# An antibody Fv against a helix and loop surface of a DUF4254 protein

An arginine in a loop between two helices was the most distinctive residue of the site, held in the starting model by a pair of light-chain aspartates. It belonged to the target, a DUF4254 domain-containing protein from Nocardia huaxiensis. All structures and outcomes described here were predicted by computation, and none was measured.

Target sequence: MKLSSELWADHRRRRLEPPAPTESAFPTGEALLSAIRNHHIDDHPLTRYANKLGTVHRLLLKIPGTRTMLGIERVELIHAIDSWARTGDPTRQSCGSLGARIDLIAETQVRAYHLLMSEDPGDPRVHAAWHDLAQLVDDYTCATAESAS

Starting Fv: VH: EVQLQESGPSLVKPSQTLSLTCSVTGDSRDLFSLSWIRKFPGNKLEYMGYISWFGRTFYHPSLKSRISITRDTSKNQHYLQLSSVTTEDTATYYCANLSRAYWGEGTLVTVSA VL: DIVLTQSPATLSVTPGDSVSLSCRASQSVSDDLHWYQQKSHESPRLLIKYAKTLMSGIPSRFSGSGSGTDFTLSINSVETEDFGMYFCQQSKKLPFTFGGGTKLEIK

Folding the sequences together gives this model.
Amino acid sequence: MKLSSELWADHRRRRLEPPAPTESAFPTGEALLSAIRNHHIDDHPLTRYANKLGTVHRLLLKIPGTRTMLGIERVELIHAIDSWARTGDPTRQSCGSLGARIDLIAETQVRAYHLLMSEDPGDPRVHAAWHDLAQLVDDYTCATAESAS
Amino acid sequence: EVQLQESGPSLVKPSQTLSLTCSVTGDSRDLFSLSWIRKFPGNKLEYMGYISWFGRTFYHPSLKSRISITRDTSKNQHYLQLSSVTTEDTATYYCANLSRAYWGEGTLVTVSA
Amino acid sequence: DIVLTQSPATLSVTPGDSVSLSCRASQSVSDDLHWYQQKSHESPRLLIKYAKTLMSGIPSRFSGSGSGTDFTLSINSVETEDFGMYFCQQSKKLPFTFGGGTKLEIK
Repeated sequence: MKLSSELWADHRRRRLEPPAPTESAFPTGEALLSAIRNHHIDDHPLTRYANKLGTVHRLLLKIPGTRTMLGIERVELIHAIDSWARTGDPTRQSCGSLGARIDLIAETQVRAYHLLMSEDPGDPRVHAAWHDLAQLVDDYTCATAESAS
Repeated sequence: EVQLQESGPSLVKPSQTLSLTCSVTGDSRDLFSLSWIRKFPGNKLEYMGYISWFGRTFYHPSLKSRISITRDTSKNQHYLQLSSVTTEDTATYYCANLSRAYWGEGTLVTVSA
Repeated sequence: DIVLTQSPATLSVTPGDSVSLSCRASQSVSDDLHWYQQKSHESPRLLIKYAKTLMSGIPSRFSGSGSGTDFTLSINSVETEDFGMYFCQQSKKLPFTFGGGTKLEIK
């Protein structure tokens, strides 16, 4: 019967296909780090903003054209992330804005790479920077997992 | 590599609106904002204003009543409009990304009857 | 607006001379002061950023000094290619401003 085969196709679809991911509003920490490094930038506003924050922070470490314009661009990216998040949860005030959090991840990753390229890899500052980055990414992952619920 | 190129009329009559286009070619993914600067006869440079990639603008206070800076992100083009021009607006006009030190070649606009 | 005053307006020299160009700001710009060269029919070319940092590809005969309100661009042993206009520009506060320029010309 036509109806039976449609039911079988629907039943098979439910068993064999993983459920479409609910739009979690948040990319993974790994996706952010990849975008900040300008490696892989998926089609998500936050990864595009994180990629641009990575560029801003690299230019701030190099010899930039103007720090004031880079600073304005940085603030606008932070505000764009916060506007996208649209969160009003006051219980998270101690964590700051999502934009500030992603900005700090971008800054820390860029600084860690700069120290590695400029310093002895055994320098304690290199290890400390990578440790700080790992903590920031873990904090992001925990915070965004709770928001997605 | 990014290149900036100004285009528009080289002659404008007094009281008209000066309209210029800045075309961005090359990898524009790292351009965030674009500024307009002009150089008067006598070699004086004036910062006119900017537009950010989110569309926010800053205008030099002396120009605020006459200037409009806009963009079309789909065409990678930015626009300058300066209304009610006089001969004192005769200048070479540049678009620039100052964060990355990119400057266009400049275009001379003469305001004359 | 932060006013940048450049002096002298014109500097006539013979190749081989050493010269200094002055830029004074109406208020402190810290080290957010940059030097451009502009030759006829060209865009401004950034020579020195942040008062003292020589841009890549710029000859070492160029140097910058100063901070706050008083800045100097020095050219040690001017060459014929150095003639043209020199501008300082501050990027501390919007609107960004430029000095009136110093014309370096052959005597």

Residues are numbered sequentially along each chain, not by an antibody scheme. Binder residues are marked heavy or light, and all others are the target's.

The arginine, Arg67, lay in the loop from Ile63 to Gly65 and Thr66 only at its very end, where the second helix began. The light chain and CDR-H3 covered this stretch. CDR-H1 reached across both helices, from Lys52, Thr55 and Val56 to Glu73, while CDR-H2 lay over Tyr49, Glu76 and Leu77. Each trial mutated the parent, meaning the best design so far, and was compared with it.

## The helical face and the edges of the loop

Trial 1 combined heavy F32L/S52T, in CDR-H1 and CDR-H2, and predicted affinity rose. Heavy Leu32 kept the phenylalanine's contacts with Lys52, Thr55, Val56 and Glu73. Heavy Thr52 preserved the serine's hydrogen bond to Glu76 and, with its extra methyl group, also packed against Glu73 and Glu76. Nearby, heavy Trp53 gained a backbone hydrogen bond to Glu73 as heavy Ser33 lost a bond to it, and heavy Phe58 reached Ile72. A closer fit around the glutamates may explain the gain, although neither mutation was tested alone. Both were carried forward.

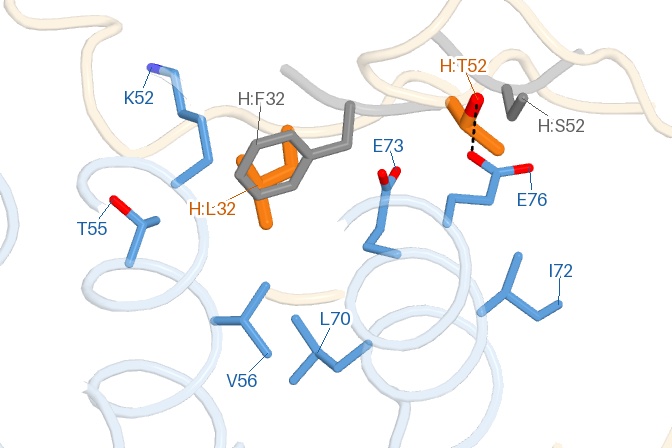
Heavy F32L/S52T beside Lys52, Thr55, Val56, Glu73 and Glu76, with old side chains gray, new ones orange and target residues blue. Here and below, any dashes link polar atoms that lie close in one sampled model; a bond that most other predictions lack is treated as absent in the text.

Heavy A101I, in CDR-H3, made up trial 2, and predicted affinity fell sharply. The alanine had made no steady target contact, whereas the isoleucine touched Pro64. However, heavy Leu32 came away from Thr55 and Val56, and heavy Trp53 lost its bond to Glu73. The branched side chain seemed to gain its loop contact by shifting the binder on the helices.

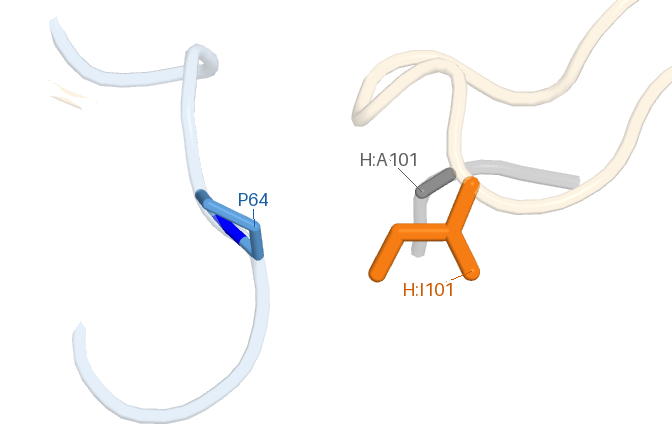
Heavy A101I beside target Pro64, with the parent laid onto the variant's pose.

In trial 3, heavy S33K/F54L greatly underperformed in silico. In the parent, heavy Ser33 only grazed Met69 and Glu73, while heavy Phe54 covered Tyr49, Glu76, Leu77 and Ala80. The variant could not be placed reliably. A lysine might have been too long for the serine's space despite the nearby negative charge, but this remained conjecture.

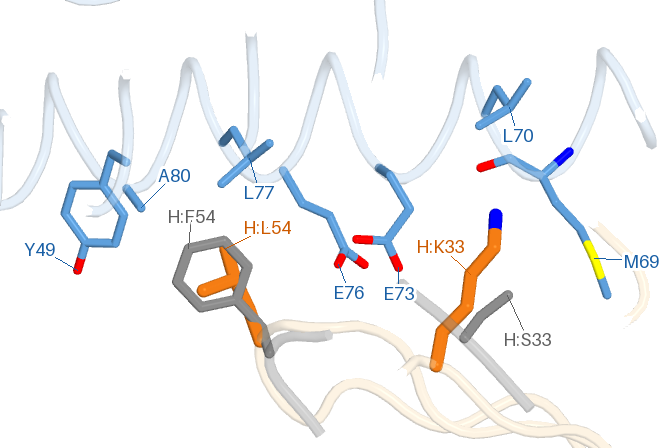
Heavy S33K/F54L with target Tyr49, Met69, Glu73, Glu76 and Leu77.

Trial 4 joined heavy L32R/S33G to light D32Y/S91V and gave a far lower predicted affinity. The mutations put a charge where heavy Leu32 had packed across the helices and removed the carboxylate that paired light Asp32 with Arg67. They also replaced the lightly engaged heavy Ser33, along with light Ser91, whose backbone had bonded to Thr68. No dependable complex emerged to show which change mattered.

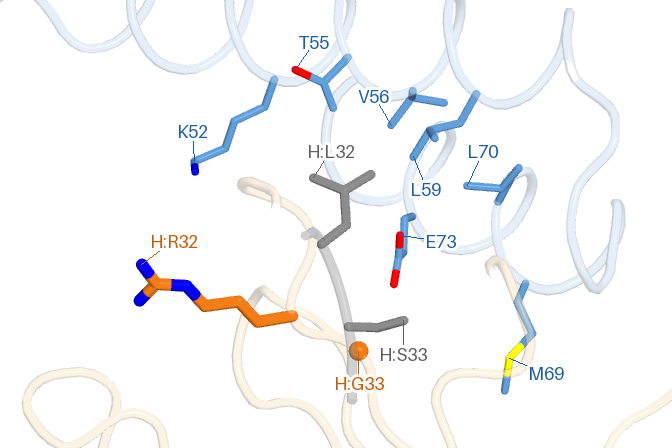
Heavy L32R/S33G with target Lys52, Thr55, Val56, Met69 and Glu73.

With heavy D30L/R56N/A101I and light D32Y in trial 5, predicted affinity fell steeply. Heavy Asp30 had hydrogen-bonded to Thr55, heavy Arg56 had formed a salt bridge with Glu76, and light Asp32 had formed another with Arg67. The new binding mode was uncertain. Losing these polar partners could have hurt, but heavy A101I had already been costly by itself.

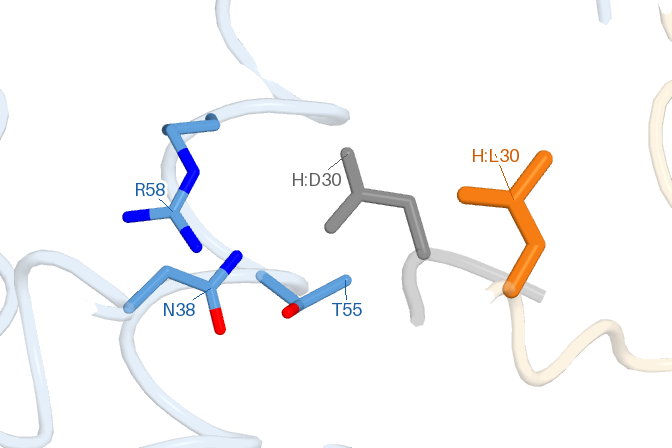
Heavy D30L laid onto the parent's pose, near target Asn38, Thr55 and Arg58.

Trial 6 tested heavy T52R alone, and the variant underperformed by a wide margin in silico. Threonine had fitted against Glu73 and Glu76 and offered a hydroxyl to the latter. Arginine complemented their charge in principle, yet gave no trustworthy pose, suggesting that size mattered more than charge here.

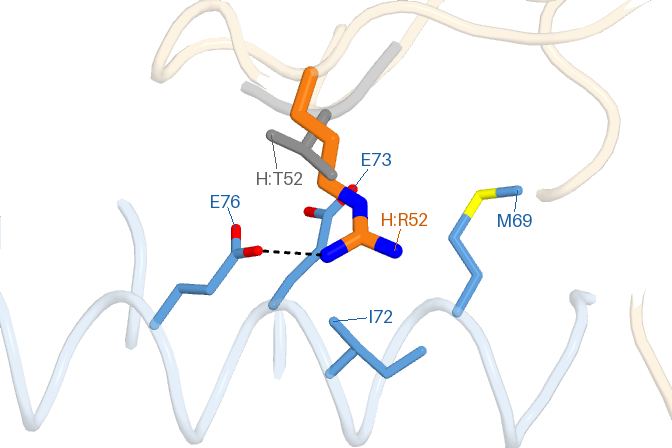
Heavy T52R with target Met69, Ile72, Glu73 and Glu76.

## The loop between the light chain and CDR-H3

Light D31E/Y50Q, in trial 7, left predicted affinity about the same. In CDR-L1, light Glu31 did not keep the aspartate's salt bridge to Arg67. In CDR-L2, light Gln50 exchanged the tyrosine's packing and hydrogen bond at Arg67 for packing on Pro64 and Gly65. Both it and light Ser91 bonded to the Gly65 backbone. The new contacts appeared to offset the losses, and the parent was retained.

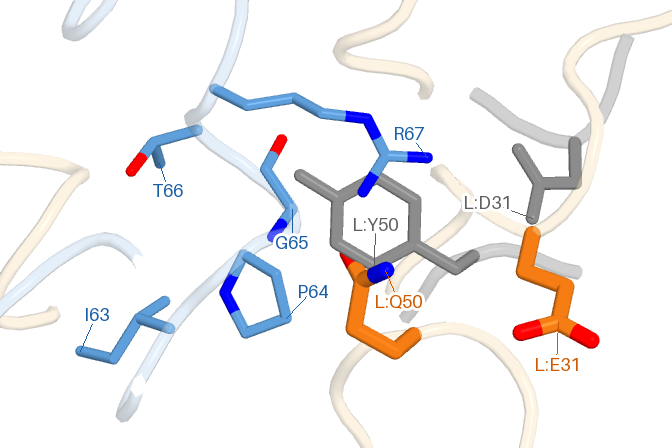
Light D31E/Y50Q along target residues Ile63 to Arg67.

Trial 8 introduced heavy S99N in CDR-H3, and predicted affinity was higher. The serine had merely brushed Pro64, Gly65, Thr66 and Leu70. Asparagine hydrogen-bonded to Thr66 and rested against Leu70, probably because its amide reached farther than the hydroxyl while still suiting a polar loop. This design became the parent.

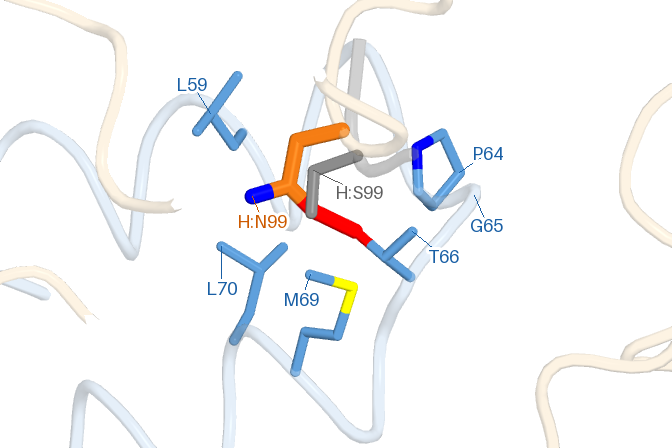
Heavy S99N with target Pro64, Gly65, Thr66 and Leu70.

## The heavy-chain loops across the helices

When heavy L32P/F54W was tried in trial 9, predicted affinity was much lower. Both positions had supplied nonpolar packing, heavy Leu32 around Val56 and heavy Phe54 around Leu77. Proline could have distorted CDR-H1, and tryptophan could have crowded the helix, but the modelled complex was too uncertain to distinguish these explanations.

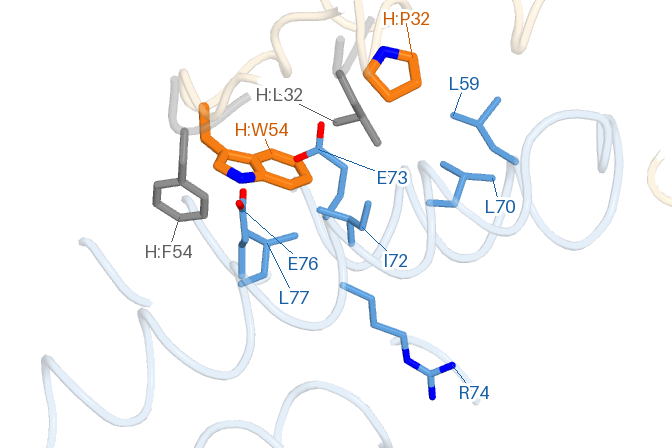
Heavy L32P/F54W laid onto the parent's pose, with target Leu59, Glu73, Glu76 and Leu77.

Heavy R29Y/L32R, the CDR-H1 pair of trial 10, underperformed in silico. The backbone bond from heavy Arg29 to Lys52 disappeared along with all the packing of heavy Leu32, and neither replacement found a steady partner. Heavy Asp30 also lost its bond to Thr55. New contacts from heavy Tyr47 to Met69 and heavy Tyr50 to Glu73 apparently did not compensate for the loosened CDR-H1.

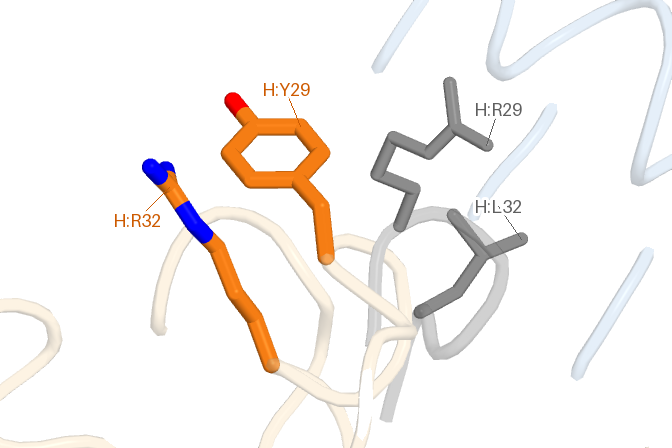
Heavy R29Y/L32R, with the parent laid onto the variant's pose.

Trial 11 brought together heavy L34W/F54L/R100Y/A101P and outperformed the parent in silico. Heavy Leu54 kept Glu76 and Leu77 but gave up Tyr49 and Ala80, and heavy Tyr100 kept Leu59 but not Ile63. Heavy positions 34 and 101 made no steady target contact before or after. The contacts therefore did not explain the gain, which might have come from changes in loop shape. All four mutations passed into the new parent.

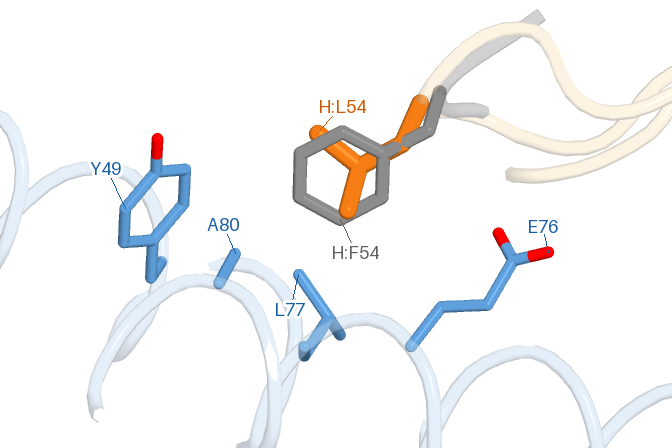
Heavy F54L with target Tyr49, Glu76, Leu77 and Ala80.

In trial 12, heavy L32F/W34L/L54F/N99S restored four starting residues, and predicted affinity fell a long way. Heavy Phe32 added Leu59 to its contacts, and heavy Phe54 recovered Tyr49 and Ala80. Heavy Ser99 bonded to Gly65 and Thr66 but lacked the packing on Leu59 that asparagine made in this parent. Heavy Leu34 stayed off the target, and heavy Asp30 lost a bond to Asn38. No single cause stood out, but broader aromatic contact had not ensured a better prediction.

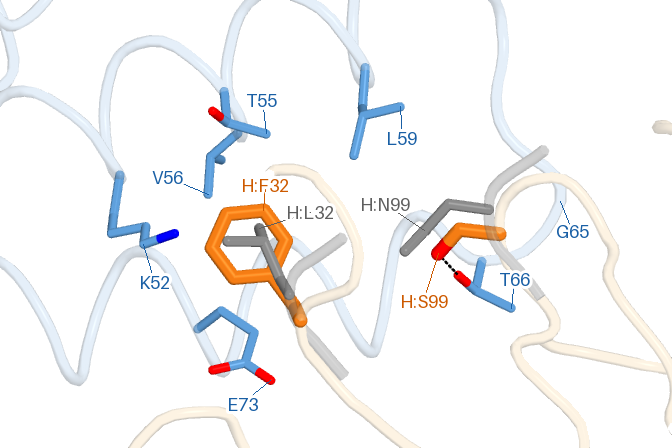
Heavy L32F/N99S with target Val56, Leu59, Gly65, Thr66 and Glu73.

## The second helix and its neighbours

Light D32Y, taken alone in trial 13, made little difference to predicted affinity. The salt bridge to Arg67 gave way to tyrosine packing against the same residue, and heavy Arg29 picked up Asn38. Aromatic rings can lie favorably against arginine, which may explain the even exchange. The mutation was not kept, but it now seemed an unlikely sole cause of the losses in trials 4 and 5.

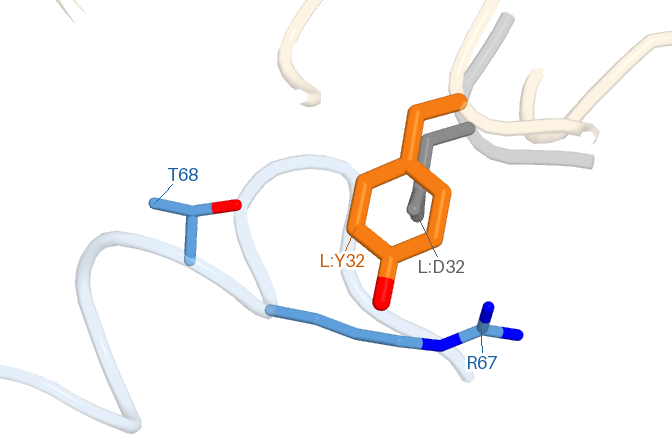
Light D32Y beside target Arg67 and Thr68.

Trial 14 placed heavy L98V/N99D in CDR-H3 and roughly matched the parent in silico. Heavy Val98 retained Thr66 and added Met69. Heavy Asp99 stayed against Leu59, but a backbone bond to Gly65 replaced the bond to Thr66. Elsewhere, contact with Met69 passed from heavy Tyr50 to light Leu94, heavy Ser33 bonded to Glu73, and light His34 released Gly65. These exchanges seemed to cancel, and the parent stood.

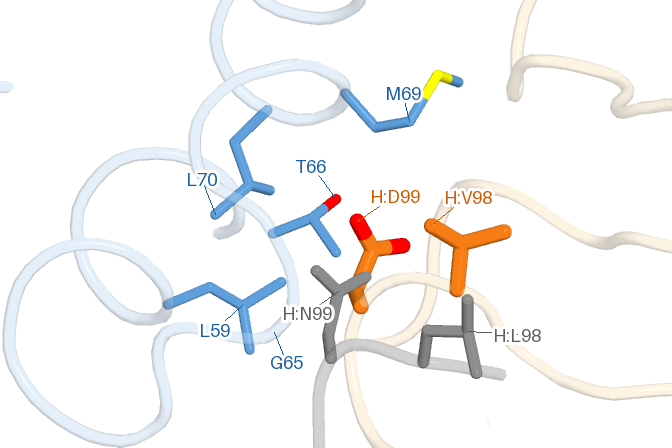
Heavy L98V/N99D with target Leu59, Gly65, Thr66 and Met69.

For heavy L32Y/L98I, in trial 15, predicted affinity was far lower. Heavy Ile98 added Met69 to Thr66, much as valine had, but heavy Tyr32 kept only Thr55 of the leucine's partners. Heavy Trp53 lost its bond to Glu73, and light Lys49 let go of Ile63. The bulky, polar tyrosine was the likelier cause, although it was not isolated.

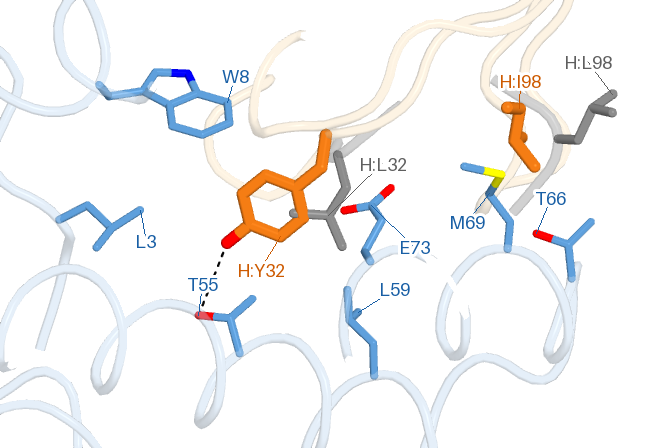
Heavy L32Y/L98I near target Thr55, Thr66, Met69 and Glu73, with the parent laid onto the variant's pose.

Trial 16 paired heavy L32Y/T52R with light Y50L/K92V, and the design underperformed severely in silico. Heavy Tyr32 kept Glu73 but left Lys52, Thr55 and Val56 for Leu59 and Leu70. Heavy Arg52 formed a salt bridge with Glu76 and packed on Ile72, which heavy Phe58 no longer touched. Light Leu50 lost Ile63 and Arg67, whereas light Val92 kept the backbone bond to Thr68. Heavy Asp30 also lost its salt bridge to Arg58. The larger heavy-chain residues may have disturbed more than the new charge pair could repay.

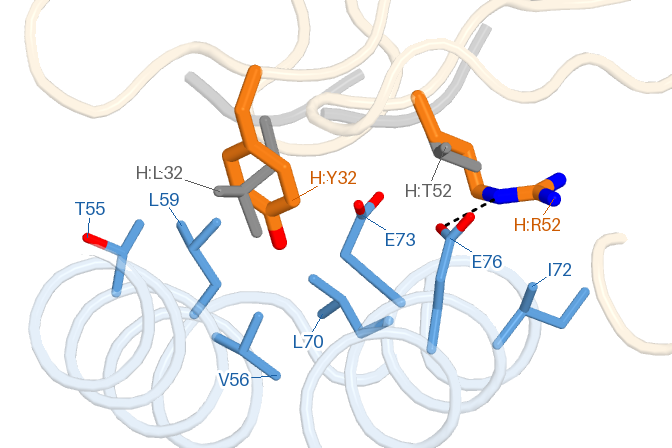
Heavy L32Y/T52R with target Val56, Leu59, Leu70, Ile72, Glu73 and Glu76.

Heavy F58W, in CDR-H2, left predicted affinity essentially unchanged in trial 17. The tryptophan did not hold the phenylalanine's contact with Ile72, but heavy Tyr50 took it up. Heavy Arg56 lost its salt bridge to Glu76, while heavy Ser33 gained a backbone bond to Glu73. Neighbouring residues appeared to absorb the change, which was not adopted.

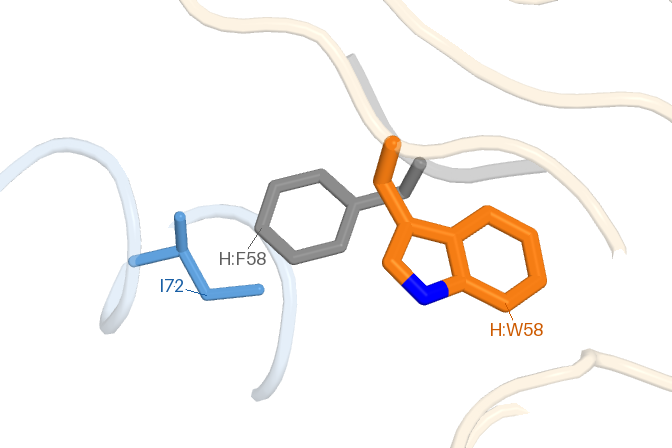
Heavy F58W beside target Ile72.

## The interface as a whole

The best design came from trial 11. It carried heavy F32L/L34W/S52T/F54L/S99N/R100Y/A101P with the original light chain. Its predicted affinity was far higher than that of the starting Fv, and its interface was modelled with confidence.

Final Fv: VH: EVQLQESGPSLVKPSQTLSLTCSVTGDSRDLLSWSWIRKFPGNKLEYMGYITWLGRTFYHPSLKSRISITRDTSKNQHYLQLSSVTTEDTATYYCANLNYPYWGEGTLVTVSA VL: DIVLTQSPATLSVTPGDSVSLSCRASQSVSDDLHWYQQKSHESPRLLIKYAKTLMSGIPSRFSGSGSGTDFTLSINSVETEDFGMYFCQQSKKLPFTFGGGTKLEIK

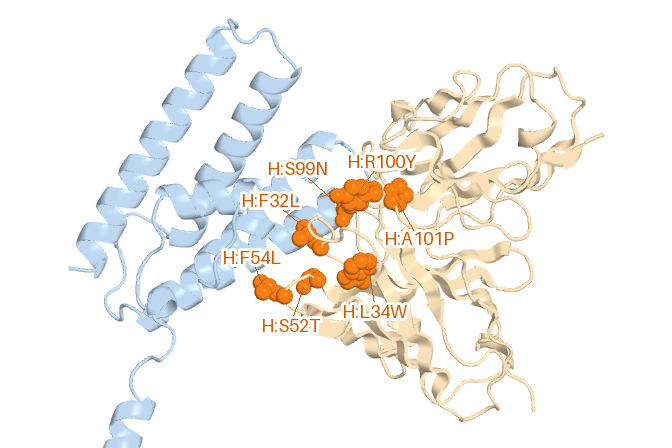
The final complex, with the target pale blue, the binder pale orange and side chains that differ from the start as orange spheres.

On the helices, the predictions favored a close fit from side chains of modest size. Heavy Leu32 spanned Lys52, Thr55, Val56 and Glu73, and heavy Thr52 offered a hydroxyl to Glu76. Around them, heavy Trp53 and Leu54 covered Leu77, while heavy Asp30 and Arg56 paired with target Arg58 and Glu76, respectively. Heavy Trp34, Leu54, Tyr100 and Pro101 were favored as a set, with their separate contributions unknown.

Around the loop, the favored partners were mostly polar or aromatic. Heavy Asn99 bonded to Thr66, and light His34, Lys49, Tyr50 and Ser91 bonded to the target backbone. Arg67 accepted either aspartate or tyrosine at light position 32.

The predictions argued against arginine at heavy position 52 and isoleucine at heavy position 101. Every variant with arginine, proline or tyrosine at heavy position 32 also fared worse, although each carried other mutations. Added bulk or charge was best avoided wherever it threatened the modelled seating of CDR-H1 and CDR-H2 on the helices.